# Nanobody substitutions against archaeal ribosomal protein uL23

The target is the archaeal large ribosomal subunit protein uL23: MEPYEVLLYSLMTEKAVGMASSENKLTFAVSKIANKEEIATAVEKAYKVKVKGVVTQRTFKGLKKAIVKLDPQFSAEEIASRIGAF

The starting nanobody, numbered sequentially along its chain, is: EVQLQASGGGLVQPGGSLRLSCAASGITGFILIMSWYRQAPGKQREVVATINNLGLIYYQDSVEGRFTISRDMAKNTVYLQMNSLKPEDTAVYFCNARIDSDGEENYWGQGTQVTVSS

Computed backbone of the complex, before any changes:
Amino acid sequence: MEPYEVLLYSLMTEKAVGMASSENKLTFAVSKIANKEEIATAVEKAYKVKVKGVVTQRTFKGLKKAIVKLDPQFSAEEIASRIGAF
Amino acid sequence: EVQLQASGGGLVQPGGSLRLSCAASGITGFILIMSWYRQAPGKQREVVATINNLGLIYYQDSVEGRFTISRDMAKNTVYLQMNSLKPEDTAVYFCNARIDSDGEENYWGQGTQVTVSS
Repeated sequence: MEPYEVLLYSLMTEKAVGMASSENKLTFAVSKIANKEEIATAVEKAYKVKVKGVVTQRTFKGLKKAIVKLDPQFSAEEIASRIGAF
Repeated sequence: EVQLQASGGGLVQPGGSLRLSCAASGITGFILIMSWYRQAPGKQREVVATINNLGLIYYQDSVEGRFTISRDMAKNTVYLQMNSLKPEDTAVYFCNARIDSDGEENYWGQGTQVTVSS
């Protein structure tokens, strides 16, 4: 799957923004059919980073949410800022 | 009612340029992806370029470097700048939006004719 098919939009809740600075994590709404490996690959390709881990969950509305922890060499807060400026 | 209105088509000479626009209105959900497709006579509709809400972009190989997709989030409008046009780019161009409201659905605009002729 291509990155544009996997990563649908960024979740910019106060909690998600906080995790970018405090835990080096990005939060996305992702394709329901994408697995953790595909999500990690999509994030690495799209933002030229290394992913340390991916956690996925479903919300009550059926949205698939992915929380993606970046390798410490990369700043999730910096990337989240670029996404928000877009 | 979700409506997509495409414009900007026309007749141009080879090497010419056109800019297509597609404005979305009546949206009650969240636009996930906007795309341009084209269909030449006797051929299947094919994707030309795609941009998602994160600004991630795809181009068909035959148009990469010549076409540029962009969007204006405030206006819910997607653009396709078409440069160095060739006769093989002749087709009806359609815009598409994938919108998440009560489930994901695809919405299509009316086509706009692009003709590249020497």

All structures and binding effects described here are computed predictions, not measurements.

1. L56S/Y58W changes two residues in CDR2. Leu56 lies against Pro3, Tyr4, Leu7 and Ala46 of the target, and Tyr58 also touches that Tyr4. The mutant is predicted to bind much worse than the starting design, with no reliable placement on the target. Serine probably leaves a greasy patch uncovered, though the bulkier tryptophan could also be responsible.

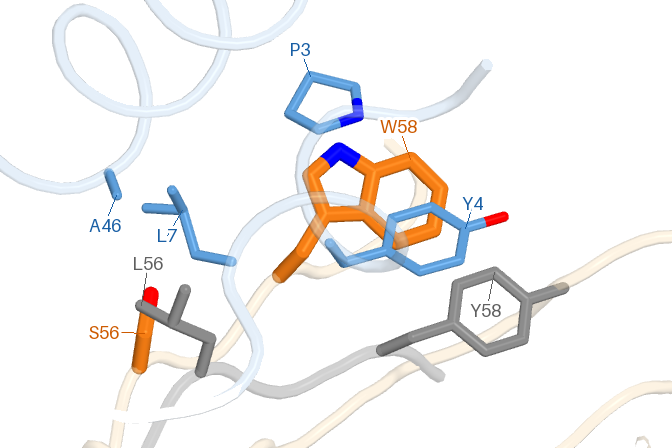
L56S/Y58W beside target Pro3, Tyr4, Leu7 and Ala46, with old side chains in gray, new ones in orange and target residues in blue. Throughout, dashed lines are the polar contacts of just the one model drawn; the text follows the consensus of the predictions, so the two can differ.

2. I51M/L54V stays in CDR2. Ile51 has no consistent contact, whereas Leu54 sits among the target's Leu7, Leu8, Tyr9, Ser10, Phe28 and Ile83. Predicted binding is much worse, and the complex becomes uncertain. Valine may be too short to fill this largely hydrophobic site, but methionine could also disturb the loop.

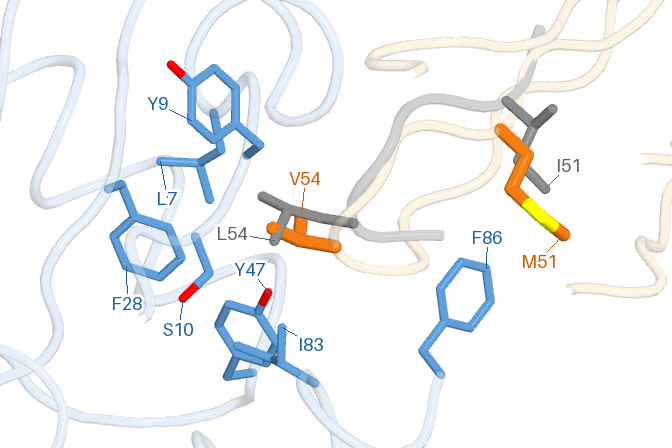
I51M/L54V with target Leu7, Tyr9, Ser10, Phe28 and Ile83.

3. D100L replaces a CDR3 aspartate that makes no regular contact with the target. This mutant is predicted to bind better and becomes the working design. Leu100 rests against Lys61 and Leu63 in a target loop. A nearby lysine might seem to call for an acid, but its long hydrocarbon stem and the neighboring leucine offer a nonpolar surface, and covering this likely explains the gain.

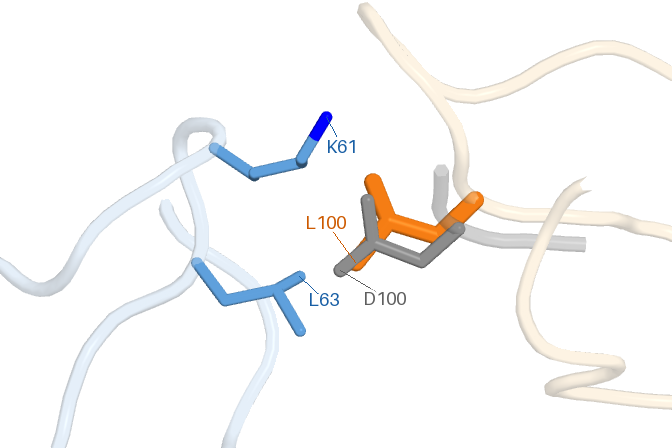
D100L with target Lys61 and Leu63.

4. N53R/L54T alters adjacent CDR2 residues: Asn53, which touches target Tyr9, and Leu54, which meets the target's Leu7 to Ser10 stretch and Phe28. The pair is predicted to bind far worse than the working design, and no dependable complex emerges. Threonine is shorter and more polar than leucine, probably a poor match here, while arginine adds bulk and charge next door.

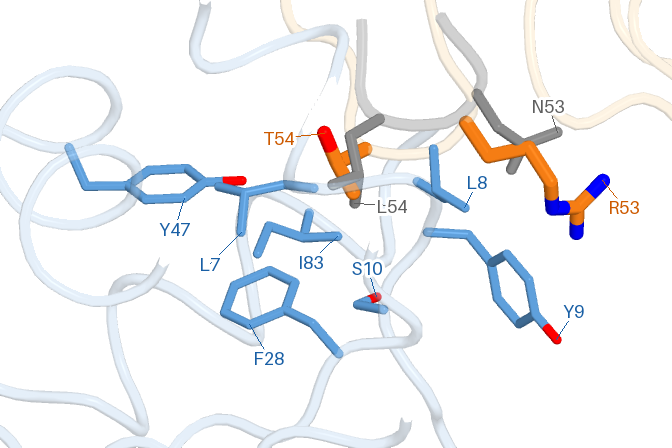
N53R/L54T with target Leu7, Leu8, Tyr9, Ser10 and Phe28.

5. L54I/L56F exchanges both CDR2 leucines, which share target Leu7; Leu54 extends toward the target's Phe28 and Leu56 toward its Pro3 and Ala46. Binding is predicted to be much worse, with the nanobody's position unresolved. Both replacements are hydrophobic, so shape is the likely difficulty, and the phenyl ring is the larger departure.

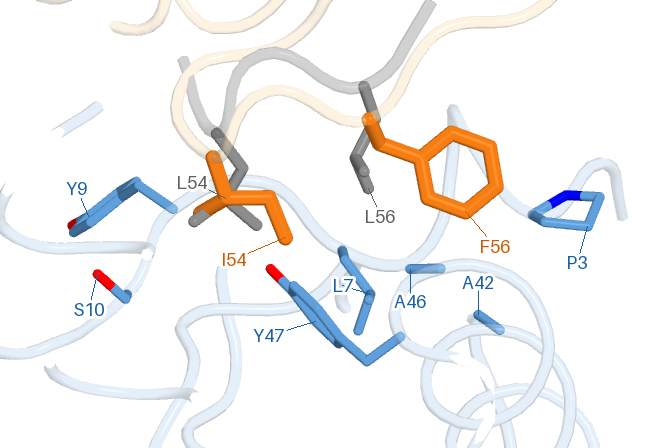
L54I/L56F with target Pro3, Leu7, Tyr9, Ser10 and Ala46.

6. L56F/E104H pairs the same phenylalanine with a CDR3 substitution. Leu56 covers the patch around target Tyr4, and Glu104 only grazes the target's Leu8 and Leu63. Again the prediction is for much worse binding, without a trustworthy structure. Phe56 is common to this mutant and the previous one, suggesting that the ring fits poorly, although it is not tested alone.

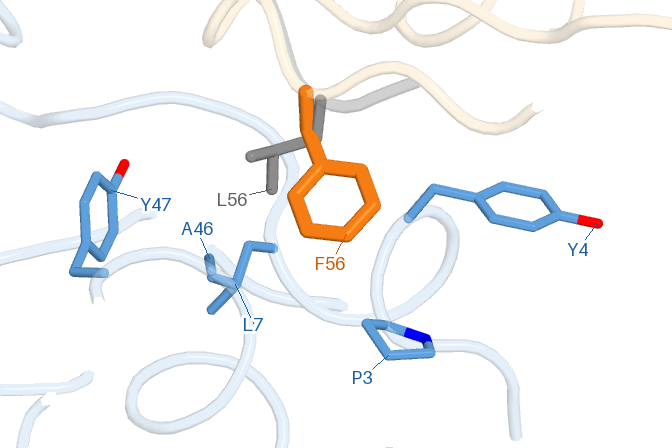
L56F with target Pro3, Tyr4, Leu7, Ala46 and Tyr47.

7. L54Y/D102G replaces the leucine beside target Leu7, Tyr9 and Phe28, along with a CDR3 aspartate that brushes target Lys61. The mutant is predicted to bind far worse and finds no convincing orientation. Tyrosine may be too large for the leucine's site, and glycine could also loosen CDR3.

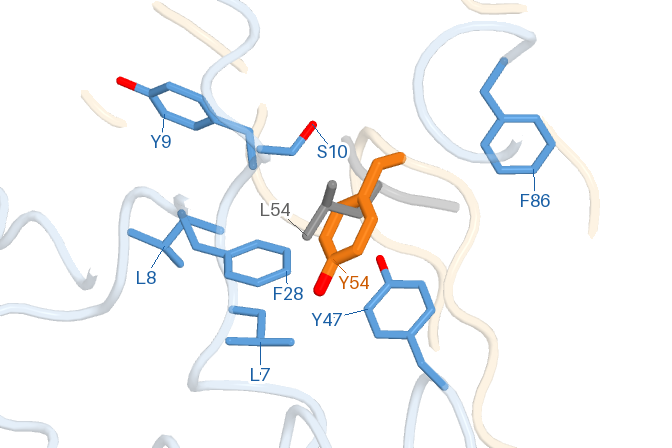
L54Y with target Leu7, Leu8, Tyr9, Ser10 and Phe28.

8. F30I/L54I puts isoleucine in place of CDR1's Phe30, which leans on target Tyr9, and of Leu54, which meets the same tyrosine and its neighbors. Predicted binding is essentially unchanged, so neither substitution is kept. Ile30 still touches Tyr9, and Ile54 keeps most of the leucine's partners, trading target Leu8 for Ile83. Position 54 can apparently accommodate an aliphatic residue of the same size, which adds to the suspicion on Phe56 in mutant 5. Opposing effects could, however, be cancelling here.

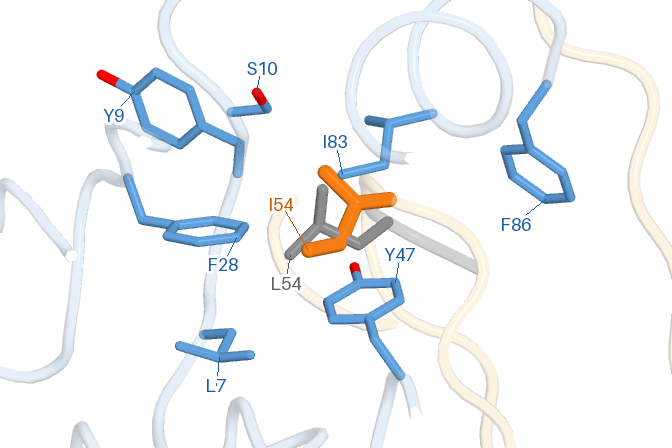
L54I with target Leu7, Tyr9, Ser10, Phe28 and Ile83.

9. T50Y changes a single CDR2 threonine that sits against target Tyr4. On its own, this substitution is predicted to make binding much worse, leaving no well-defined complex. The binder's Asn52, Leu56 and Tyr58 already surround Tyr4, so there is probably no room for another ring.

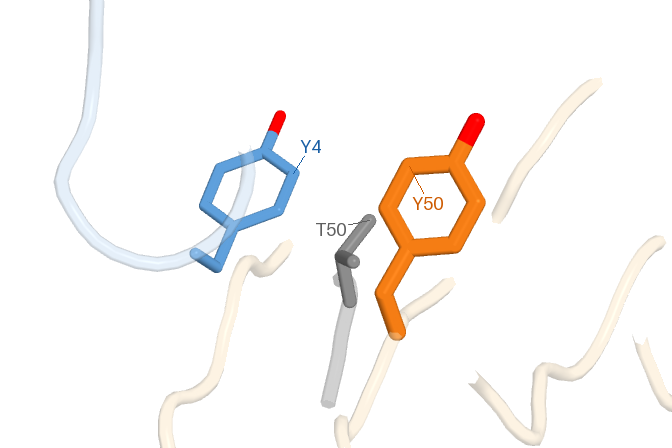
T50Y with target Tyr4.

10. L32Y/S101G replaces CDR1's Leu32, which contacts target Tyr9, and CDR3's Ser101, which lightly touches target Lys61. The mutant is predicted to bind worse. Tyr32 lies on target Leu8 instead of Tyr9, the binder's Asn53 also loses Tyr9, and Gly101 makes no steady contact. Poorer coverage of Tyr9 is a plausible cause, though the glycine may contribute.

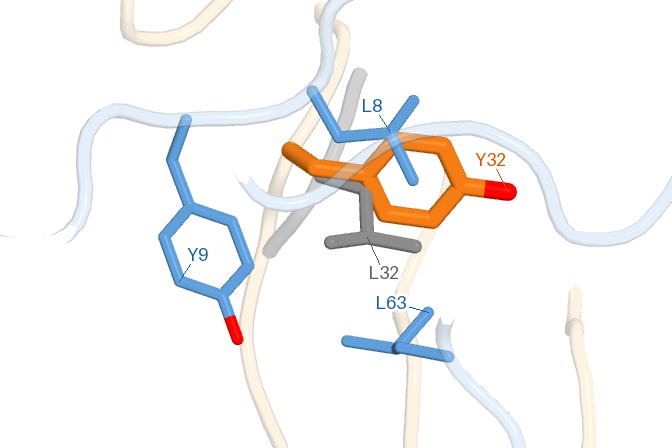
L32Y with target Leu8, Tyr9 and Leu63.

11. G55S adds a small side chain between the CDR2 leucines, where the glycine just reaches target Phe86. The prediction shows little difference in binding, and the working design stands. Ser55 has no consistent partner, so it seems to be tolerated without adding anything.

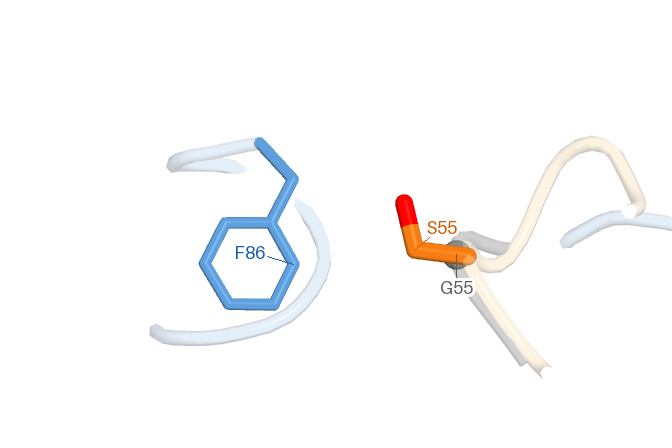
G55S with target Phe86.

12. N52K/Y58F changes two CDR2 residues that contact target Tyr4. Asn52 also hydrogen-bonds to the target backbone at Tyr4 and Leu7. Much worse binding is predicted, and the binding mode is no longer clear. A long, flexible lysine is unlikely to reproduce the short amide's hydrogen bonds, which seems a greater loss than the Tyr58 hydroxyl, though the two are not separated.

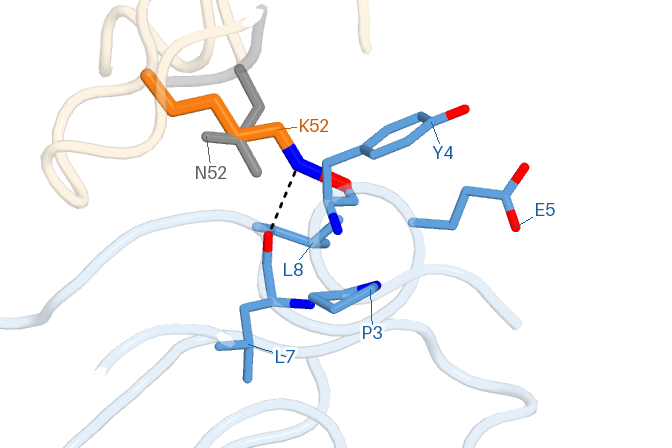
N52K with target Pro3, Tyr4, Glu5, Leu7 and Leu8.

13. F30I/E104P revisits Phe30, on target Tyr9, together with Glu104, at the fringe of target Leu8 and Leu63. This mutant is predicted to bind much better and becomes the working design. Ile30 retains Tyr9, Pro104 only skims the target's Lys61 and Leu63, and the binder's Leu100 now reaches Tyr9 as well. The new side chains' own contacts hardly explain the gain. Proline may hold CDR3 in a shape that presents Leu100 better, but the smaller residue at 30 could also help.

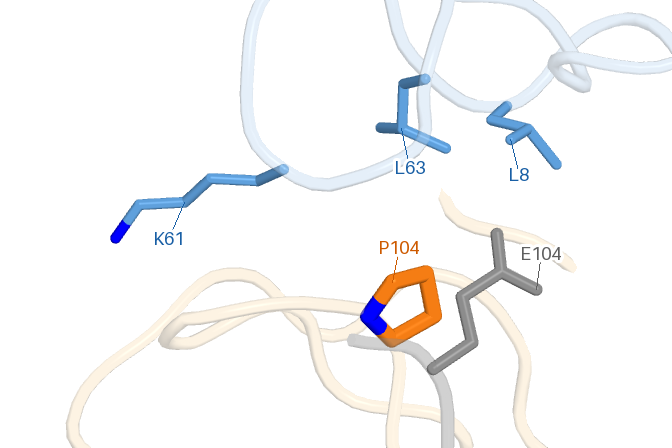
E104P with target Leu8, Lys61 and Leu63.

14. L54Q puts an amide where leucine meets the target's Leu7 to Ser10 stretch and Phe28. It is predicted to bind far worse, and the nanobody cannot be placed with confidence. Glutamine is not very different in size, so this single substitution suggests that the site needs a nonpolar occupant: an amide would shed water here, probably without good hydrogen bonds in return.

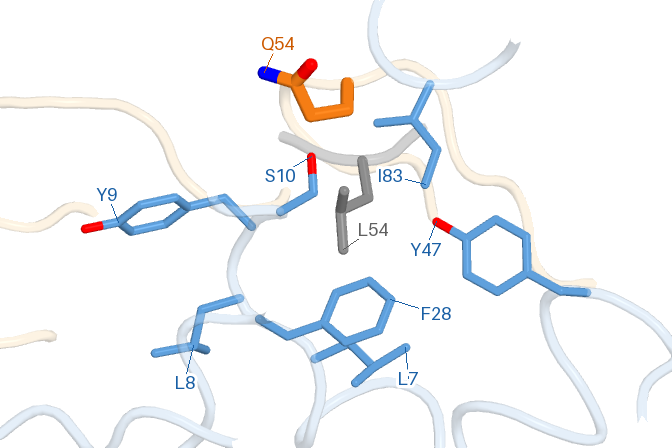
L54Q with target Leu7, Leu8, Tyr9, Ser10 and Phe28.

15. L54P/P104F changes that same leucine and the CDR3 proline lying loosely by target Lys61 and Leu63. Predicted binding is much worse. Pro54 keeps most of the leucine's partners, loses target Ser10 and makes a backbone hydrogen bond to target Tyr47, while Phe104 only brushes Leu63. The binder's Ile31 and Met34 pick up target Phe86, and Asn53 bonds to the Ser10 backbone. However, a hydrogen bond that the working design makes from its Ser101 backbone to target Lys61 disappears. Moving a proline from one loop to another may distort both, at a cost the new contacts do not repay.

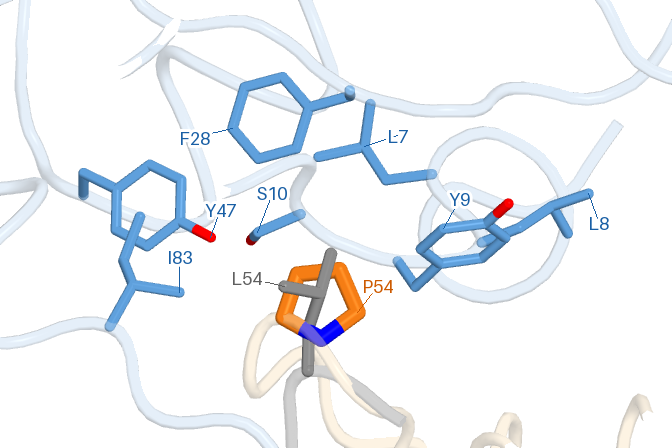
L54P with target Leu7, Leu8, Tyr9, Ser10, Phe28 and Tyr47.

16. I33R/L56I replaces CDR1's Ile33, in marginal contact with target Tyr4 and Leu8, and Leu56, on target Pro3, Tyr4, Leu7 and Ala46. The mutant is predicted to bind better and takes over as the working design. Arg33 lies against Tyr4, Ile56 preserves the leucine's contacts, and the binder's Tyr58 gains target Glu2. Arginine's long side chain can pack well on an aromatic ring, and isoleucine keeps the size and character of leucine. Either could supply the gain.

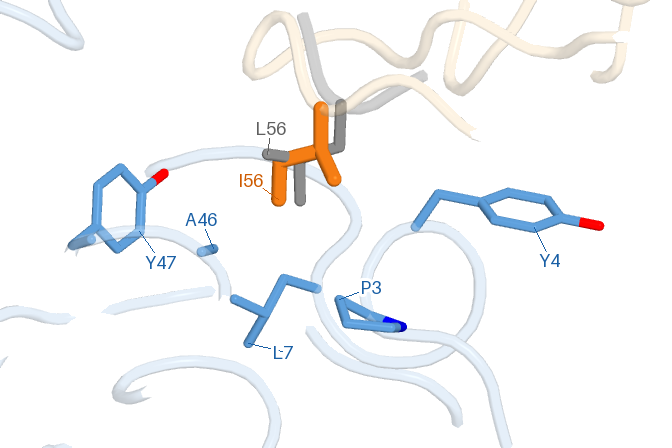
L56I with target Pro3, Tyr4, Leu7, Ala46 and Tyr47.

17. L32I/I56V makes two conservative substitutions, at Leu32 on target Tyr9 and at Ile56 on the patch that includes target Leu7. Together they are predicted to bind much worse. Ile32 moves from Tyr9 to Leu8, as Tyr32 did, and the shorter Val56 no longer reaches Leu7. The binder's Leu100 and Ser101 both lose target Lys61, while its Asn53 and Met73 gain target Ala85 and Gly84, respectively. Small changes in branching and length seem enough to shift the whole interface.

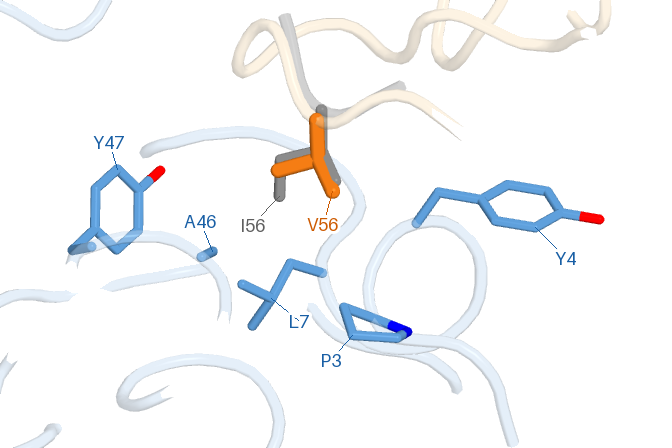
I56V with target Pro3, Tyr4, Leu7, Ala46 and Tyr47.

18. R33I/L100Y restores isoleucine in place of the arginine on target Tyr4 and replaces Leu100, which bridges the target's Tyr9, Lys61 and Leu63. The result is far worse predicted binding. Ile33 still contacts Tyr4, but Tyr100 keeps only Leu63. The binder loses its Ser101 hydrogen bond to Lys61 and its Tyr58 contact with Glu2, although Asp102 forms a salt bridge with Lys61. Tyrosine probably fits the leucine's niche poorly, and removing the arginine may add to the loss.

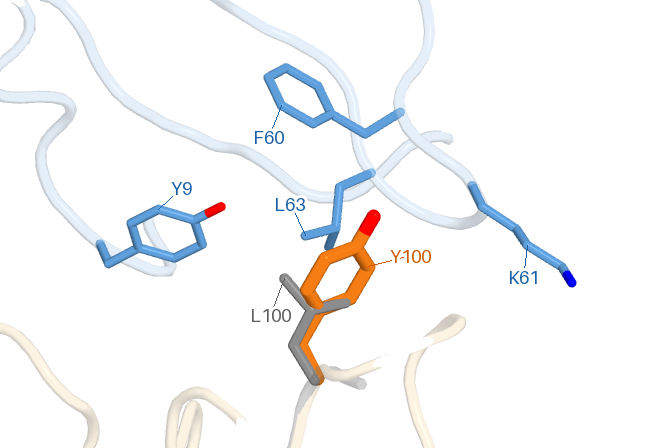
L100Y with target Tyr9, Phe60, Lys61 and Leu63.

19. N53Y/L100V changes two residues that touch target Tyr9, with Leu100 also on the target's Lys61 and Leu63. This mutant is predicted to bind much worse. Tyr53 stays on Tyr9 and the binder's Leu32 gains target Leu8, but Val100 keeps only Lys61, and the Ser101 hydrogen bond is again lost. Valine appears too short to span the site, though the added bulk at 53 may share the blame.

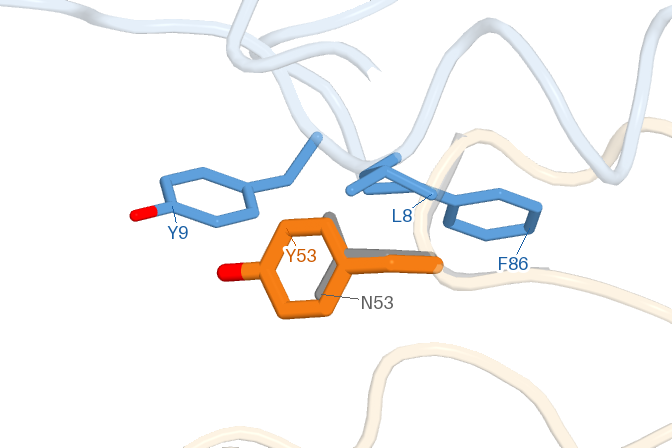
N53Y with target Leu8, Tyr9 and Phe86.

The best design overall is mutant 16, which carries F30I/I33R/L56I/D100L/E104P and is predicted to bind much better than the start, with a confidently modelled interface: EVQLQASGGGLVQPGGSLRLSCAASGITGIILRMSWYRQAPGKQREVVATINNLGIIYYQDSVEGRFTISRDMAKNTVYLQMNSLKPEDTAVYFCNARILSDGPENYWGQGTQVTVSS

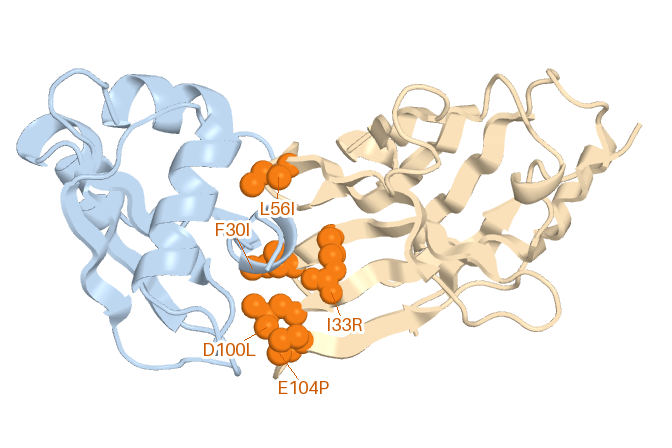
The final complex, with the target in pale blue, the nanobody in pale orange and side chains that differ from the start as orange spheres.

Against uL23, the predictions favor closely fitted aliphatic side chains, with CDR2 at the core. Position 54 wants leucine, or possibly isoleucine, against the target's Leu7 to Ser10 stretch and Phe28. Position 56 wants isoleucine or leucine over the target's Pro3, Tyr4, Leu7 and Ala46. Asn52 is best kept for its hydrogen bonds to the target backbone, with a small Thr50, Tyr58 and Arg33 around target Tyr4.

Target Tyr9 is best covered by the binder's Ile30, Leu32, Asn53 and Leu100. That last leucine also spans target Lys61 and Leu63, and the best design pairs it with Pro104 and a backbone hydrogen bond from Ser101 to Lys61. The predictions argue against a ring at 50 and an amide at 54. Less directly, since these come in paired substitutions, they disfavor shorter or aromatic residues at 54, 56 and 100, and replacements at 32 that give up Tyr9. Contacts gained near the target's C-terminus do not appear to make up for a poorer fit at these sites.